Client: The target is BgtE-20051, from Blumeria graminis: MKFIHFTKATTILSLFTSLCATQAVNDGYAMFNCHGVIFYSESVFASAAKAHSLTLGQVNHYPIEIISSTFSGQSPHRLFPMVLDTEVYQGGPLSYFFVVVDRNGREQGLVFNTQNGYQPCQLIL

The starting design is a 93-residue minibinder: QFDKGTISLRADLSDEDDIEIELSMDVDEDISDEVIEKAIELLKEELKERIAKKNGKSFLYQKQKKLDGYDAYLTIIYDKDKDIMLASLLLVN

Computed backbone of the complex, before any changes:
């Protein structure tokens, strides 16, 4: 390695969107980009199924029920924690990411828990 | 209090003798320069390890870490067709 150039870029989101979109097309999987953290649709659907089937609070106080007009699908909705690998949350330390399901168990995307409330993650097809 | 910051290194590996690394940041004002410098050093170390271990296949590697009281989410993406590796760290508190 003879030299390294450091340059200042203005937009992190465009870097992730470009690389993630290419990887999604190559793998044939939809993905979510949660501020640079990536979740495959297979993991999201498995977590959504658990969020719908579990009793409220059954796993370390989750799923939780929310009433919101801002999520797609039919209220009330449930939130359930996401984990980084292909497993479904079983308890233990929480992530900042949650799957959203409607009352019919339909997955409605991922959200990132912030001080300004739950912010949506970007779906990448 | 919840803070958000994202710091990324993008490495173009197409020329082994001239690796160009682009730094990108989108960090809240509350994140100190000391934390940012530590994050960049962490990203450099992880990027170096993954470059040394690449095997011609695209990959996604993610890991949760701690950095000075922040939860840190490390994401590394390698695109074999572009020969580009992106290492990103999301800081939350």
């Amino acid at each position: 390695m003879k030299f390294i150039h450091f340059t200042k870029a203005t937009t992190i989101l465009s870097l992730f969107t470009s690389l993630c979109a290419t990887q999604a097309v190559n793998d044939g999987y939809a993905m979510f980009n949660c501020h640079g953290v990536i979740f495959y649709s297979e993991s999201v659907f498995a977590s959504a199924a658990k969020a719908h089937s579990l009793t409220l609070g059954q796993v370390n106080h989750y799923p939780i029920e929310i009433i919101s007009s801002t999520f797609s699908g039919q209220s009330p909705h449930r939130l359930f924690p996401m984990v980084l690998d292909t497993e479904v949350y079983q308890g233990g330390p929480l992530s900042y990411f949650f799957v959203v399901v409607d009352r019919n168990g339909r997955e409605q995307g991922l959200v990132f828990n912030t001080q300004n409330g739950y912010q949506p993650c970007q779906l990448i097809l | 209090q919840f803070d958000k910051g994202t710091i990324s290194l993008r490495a173009d590996l197409s020329d082994e003798d001239d690796i160009e690394i682009e730094l990108s940041m989108d960090v809240d004002e509350d994140i100190s320069d000391e934390v940012i410098e530590k994050a960049i050093e962490l990203l450099k170390e992880e990027l170096k390890e993954r470059i040394a271990k690449k095997n011609g296949k695209s990959f996604l590697y993610q890991k949760q870490k701690k950095l000075d009281g922040y939860d840190a989410y490390l994401t590394i993406i390698y695109d074999k067709d572009k020969d580009i590796m992106l290492a990103s760290l999301l800081l939350v508190n």

Where do they meet?

Consultant: The binder lays its sheet against a target helix bearing Ile12, Leu15, Phe16 and Leu19, and extends across target Val37, Ile38, Tyr96 and Phe97. All structures and outcomes here are computed predictions, plausible but unconfirmed by measurement.

Client: What does the first trial, binder Lys82 to Leu, do?

Consultant: It is predicted to be damaging. The loop lysine grazes target Ser18 and Leu19, whereas leucine finds no lasting partner, so its greasy side chain probably goes unburied. The start remains the incumbent, the best design so far.

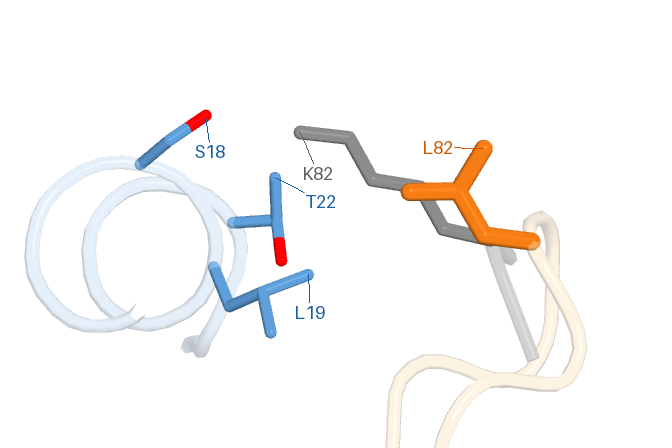
Lys82 to Leu near target Ser18, Leu19 and Thr22, with the old side chain gray, the new orange and the target's residues blue. Each close-up shows one of several predicted models, with close polar atoms joined by dashes; a bond that most other predictions lack is treated as absent in the text.

Client: And Tyr73 to Asp?

Consultant: That is predicted to be severely damaging. From the fourth strand, tyrosine rests against target Val37, Leu84, Tyr96 and Phe97. Aspartate leaves no reliable pose, plausibly because a small, charged group cannot replace a ring in that hydrophobic patch.

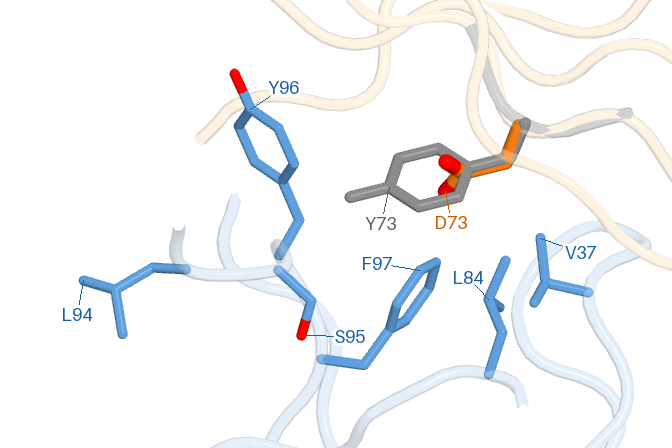
Tyr73 to Asp, overlaid on the earlier pose, with target Val37, Leu84, Tyr96 and Phe97.

Client: What about Asp17 to Ser?

Consultant: It is predicted to be tolerated, with no real change, so the incumbent stays. This loop position merely trades a faint contact with target Lys2 for one with target Met1.

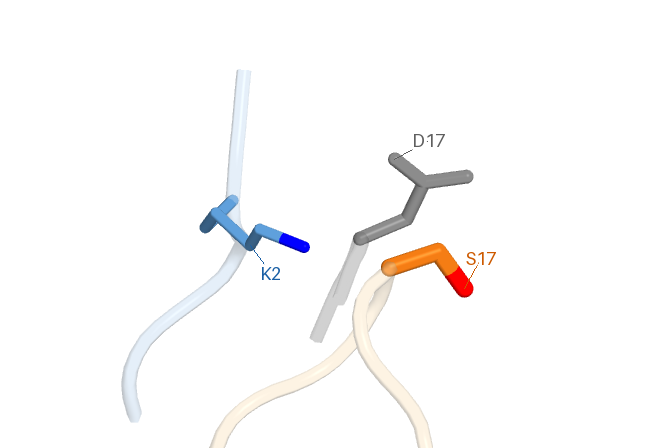
Asp17 to Ser near target Lys2.

Client: Suppose Leu9 to Phe comes with Glu20 to Asp?

Consultant: The pair is predicted to be advantageous and makes the new incumbent. Neither original strand residue holds a contact; now phenylalanine brushes target Phe6 and Ile12, and aspartate target His5. Binder Thr6, Ser8 and Lys82 also gain packing on target Leu13, Ile12 and Leu19 respectively. That suggests better seating overall, though this trial cannot apportion the credit.

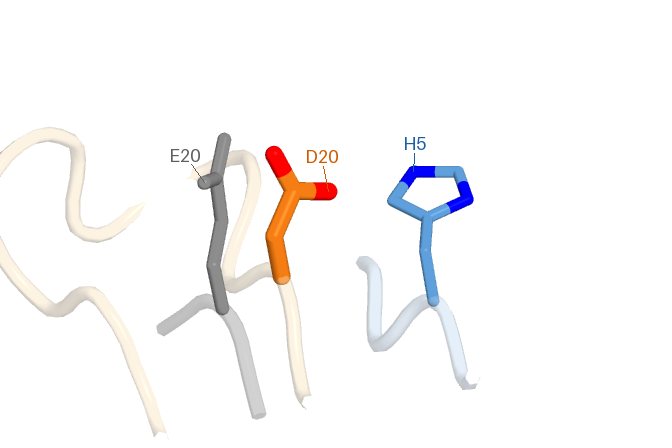
Glu20 to Asp beside target His5.

Client: How does Ser8 to Thr fare on that background?

Consultant: The prediction is that it is damaging. Both residues touch target Ile12, but binder Thr6 loses target Leu13, and binder Ile21 and Leu23 lose backbone hydrogen bonds to target His5 and Thr7. The added methyl may nudge the sheet out of alignment.

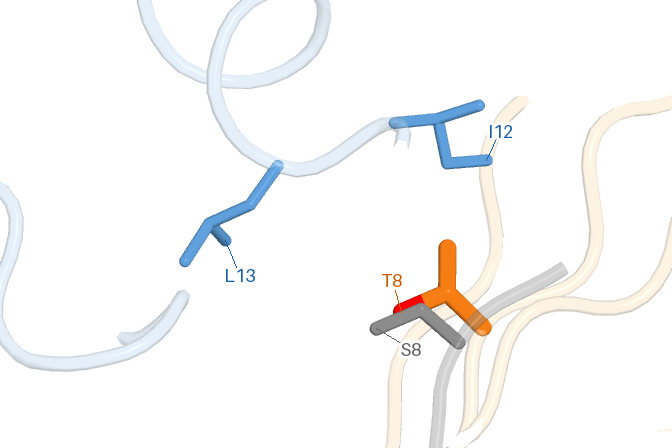
Ser8 to Thr with target Ile12 and Leu13.

Client: And Val92 to Arg?

Consultant: This substitution is predicted to be highly damaging. Valine, on the last strand, nestles against target Tyr96 and Phe112. With arginine no convincing complex emerges; its length and charge probably suit that aromatic surface poorly.

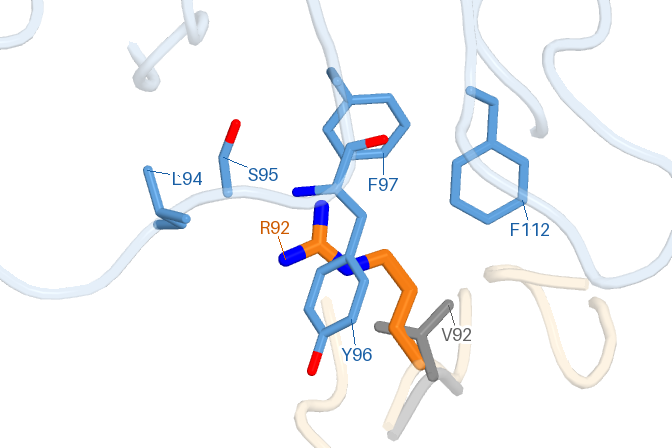
Val92 to Arg, overlaid on the earlier pose, with target Tyr96, Phe97 and Phe112.

Client: What if Ile51 to Val, Ile77 to Leu and Leu90 to Glu come together?

Consultant: They are predicted to be severely damaging, leaving the pose uncertain. In the incumbent, helical Ile51 has no stable target contact, Ile77 meets target Phe16 and Leu19, and Leu90 covers target His35 and Val37. A charge beside that valine is the likeliest culprit, but it is not tested alone.

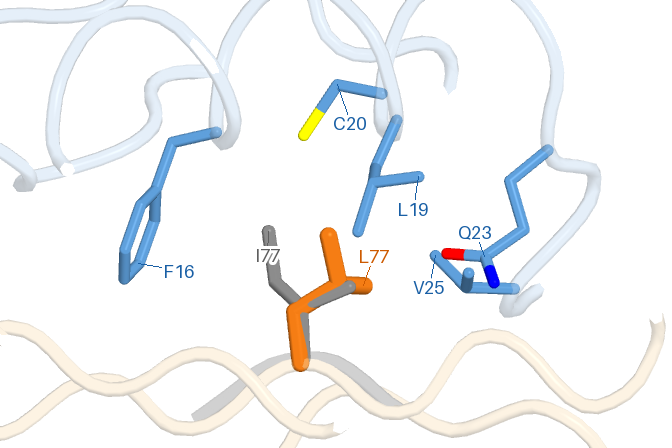
Ile77 to Leu, overlaid on the earlier pose, with target Phe16, Leu19 and Cys20.

Client: Take Phe2 to Leu, Phe9 to Leu and Ala87 to Ile.

Consultant: That combination is predicted to be damaging. Phe2 lies against target Phe112 and Thr114, while leucine only skims the threonine. Positions 9 and 87 lose their light contacts, and binder Ser8 and Ser24 release target Ile12. The missing rings may matter, but blame cannot be assigned.

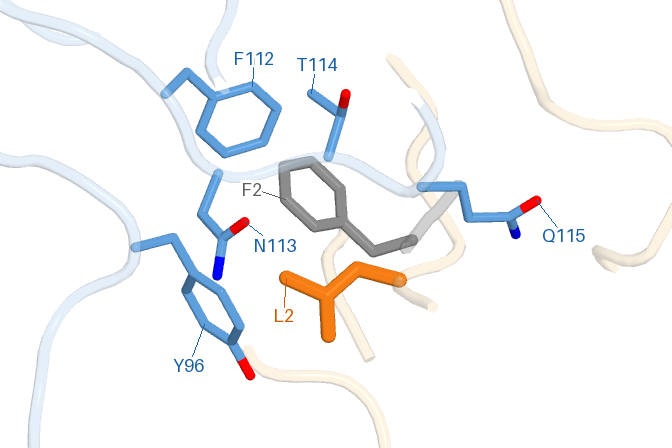
Phe2 to Leu near target Tyr96, Phe112 and Thr114.

Client: What of Tyr73 to Glu?

Consultant: It is predicted to be very damaging. No dependable pose replaces the ring's packing on target Val37, Tyr96 and Phe97. Glutamate reaches further than aspartate, but presumably brings the same cost of burying charge.

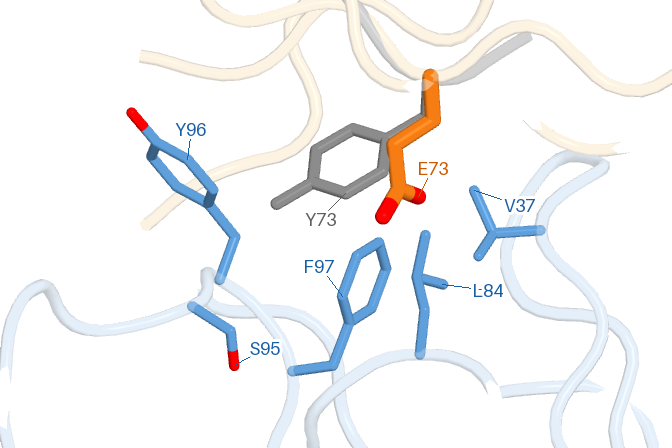
Tyr73 to Glu, overlaid on the earlier pose, with target Val37, Tyr96 and Phe97.

Client: And Ile19 to Phe with Leu86 to Ile?

Consultant: Together they are predicted to be damaging. Loop position 19 gains packing on target Lys2 and keeps its backbone hydrogen bond to target Phe3, but loses the one to target His5. Position 86 retains target Leu15 and Phe16 but loses Leu19, perhaps because isoleucine branches nearer the backbone. Either loss could be responsible.

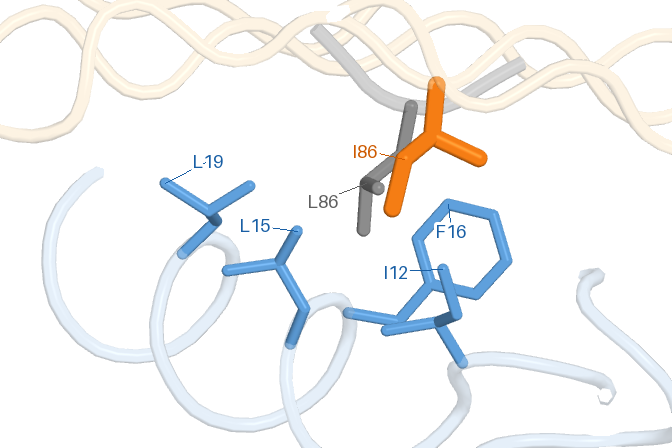
Leu86 to Ile against target Ile12, Leu15, Phe16 and Leu19.

Client: How about Glu22 to Asp with Val92 to Ala?

Consultant: These are predicted to be tolerated, about level with the incumbent, which stands. Glutamate only grazes the target, whereas aspartate hydrogen-bonds to target Thr7 and leans on target Ala9. Alanine keeps target Tyr96 but loses Phe112. Gains and losses may cancel.

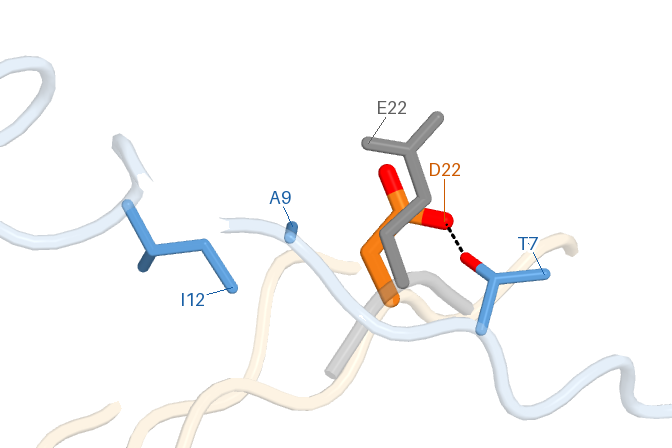
Glu22 to Asp with target Thr7, Ala9 and Ile12.

Client: And Leu23 to Ile with Tyr73 to Lys?

Consultant: The pairing is predicted to be severely damaging, with no trustworthy pose. Leu23 normally makes backbone hydrogen bonds to target Thr7 and Ala9. Lysine in the hydrophobic patch at position 73 fits the earlier trouble with charge, although isoleucine may contribute.

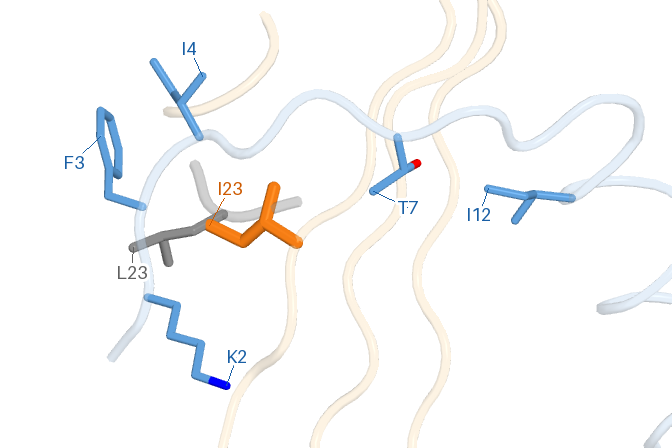
Leu23 to Ile, overlaid on the earlier pose, with target Ile4, Thr7 and Ile12.

Client: What do Lys4 to Met, Arg10 to Leu and Asp79 to Asn do?

Consultant: They are predicted to be advantageous, and all three enter the incumbent. Position 4 keeps target Phe112 but drops His35, position 10 still meets target Ile12 and Leu15, and position 79 still meets target Leu19. Some contacts elsewhere disappear, so extra packing does not explain it. Each substitution removes a charge beside hydrophobic residues, which may collectively make burial easier.

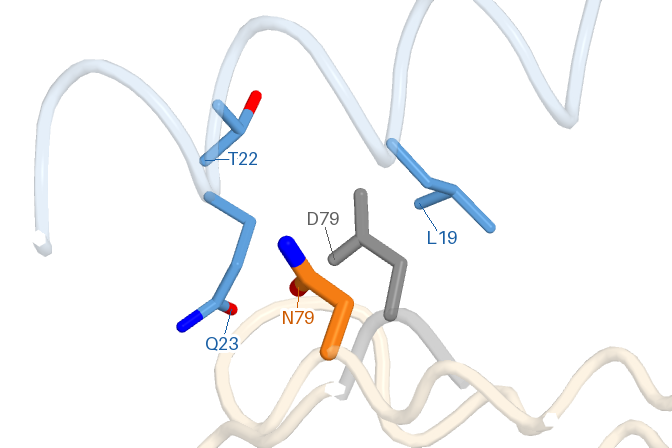
Asp79 to Asn near target Leu19, Thr22 and Gln23.

Client: Next, Leu90 to Asp with Val92 to Gln?

Consultant: That is predicted to be highly damaging. Leucine sits on target His35, and valine on target Tyr96 and Phe112. With both turned polar, no credible pose remains, probably because they shed water at a cost the target cannot repay.

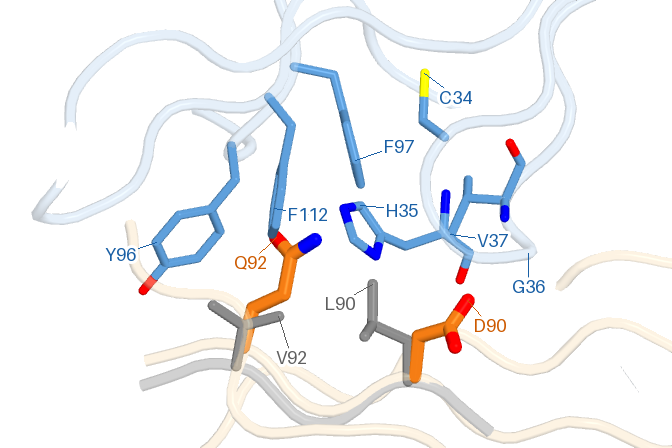
Leu90 to Asp and Val92 to Gln, overlaid on the earlier pose, with target His35, Val37, Tyr96 and Phe112.

Client: And Asp18 to Gln with Val92 to Trp?

Consultant: The two are predicted to be damaging. Glutamine gives up the loop aspartate's salt bridge to target Lys2. Tryptophan adds target Asn113 and Thr114 to valine's contacts, but binder Phe2 and Met4 lose target Phe112. Crowding, the missing bridge or both could outweigh the added surface.

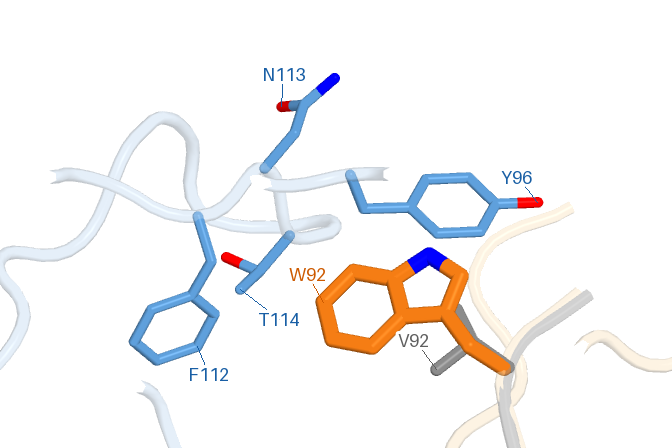
Val92 to Trp among target Tyr96, Phe112, Asn113 and Thr114.

Client: What happens with Tyr73 to Phe?

Consultant: It is predicted to be advantageous, and becomes the incumbent. Tyrosine at this stage touches target Val37 and Phe97; phenylalanine adds target Tyr96, which also regains a hydrogen bond from binder Asp71. Binder Phe2 loses target Phe112. Removing the hydroxyl likely lets the ring settle better among hydrophobic neighbors.

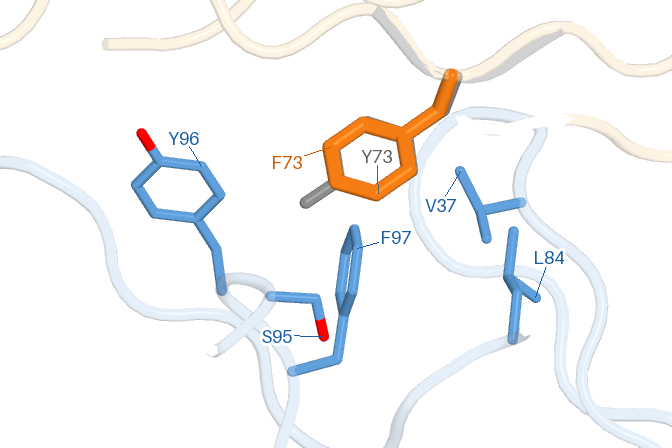
Tyr73 to Phe with target Val37, Tyr96 and Phe97.

Client: And Asp20 to Glu?

Consultant: The reversal is predicted to be damaging. Aspartate has no persistent contact here, while glutamate forms a salt bridge with target Lys2; meanwhile binder Ser24 loses packing on target Thr7. The new bridge may pull the strand from a better position, though the contacts leave that uncertain.

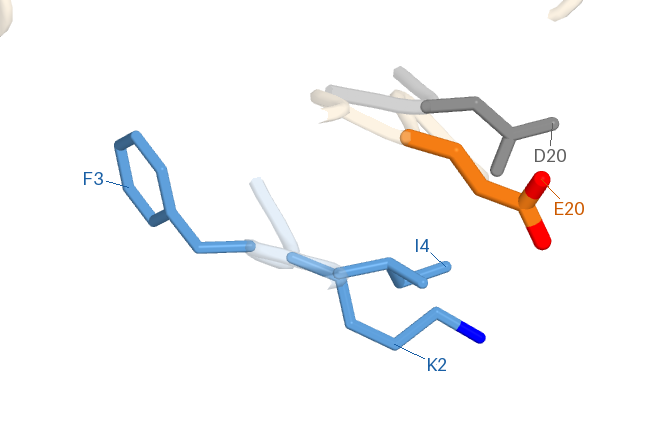
Asp20 to Glu near target Lys2, Phe3 and Ile4.

Client: Which design is best overall?

Consultant: The one carrying Met4, Phe9, Leu10, Asp20, Phe73 and Asn79. It is predicted to be far better than the start, with a confidently modelled interface: QFDMGTISFLADLSDEDDIDIELSMDVDEDISDEVIEKAIELLKEELKERIAKKNGKSFLYQKQKKLDGYDAFLTIIYNKDKDIMLASLLLVN

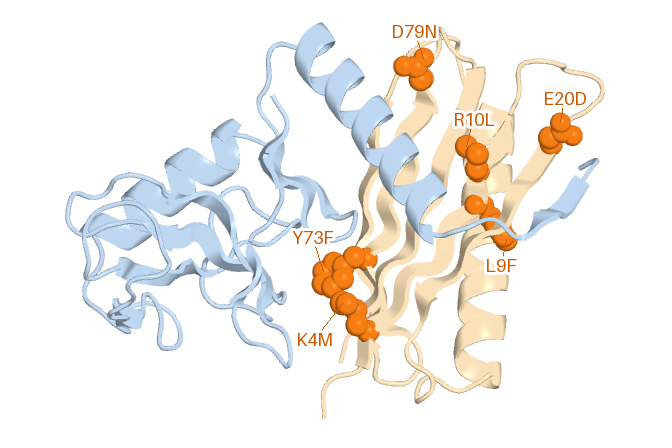
The final complex, target pale blue and binder pale orange, with side chains that differ from the start as orange spheres.

Client: So what does this target want from a binder?

Consultant: The predictions favor hydrophobic cover for two surfaces. Against target Val37, Tyr96 and Phe97, they prefer phenylalanine at binder position 73, flanked by Leu90 and a compact nonpolar residue at 92, with Asp71 hydrogen-bonding to the target tyrosine. Against the target helix, from Ile12 to Leu19, the best design uses aliphatic Leu10, Ile77, Ile84 and Leu86, with neutral Asn79 alongside.

It also pairs the backbone of binder Leu23 with target His5 and Thr7, and binder Gln62 and Thr75 hydrogen-bond to the backbone of target Ile38 and Gly36. Nearby, the predictions prefer serine over threonine at binder position 8 and aspartate over glutamate at 20. Above all, they disfavor charge at 73 and 92, and probably at 90, and they do not reliably reward added bulk or an extra salt bridge when neighboring contacts are lost.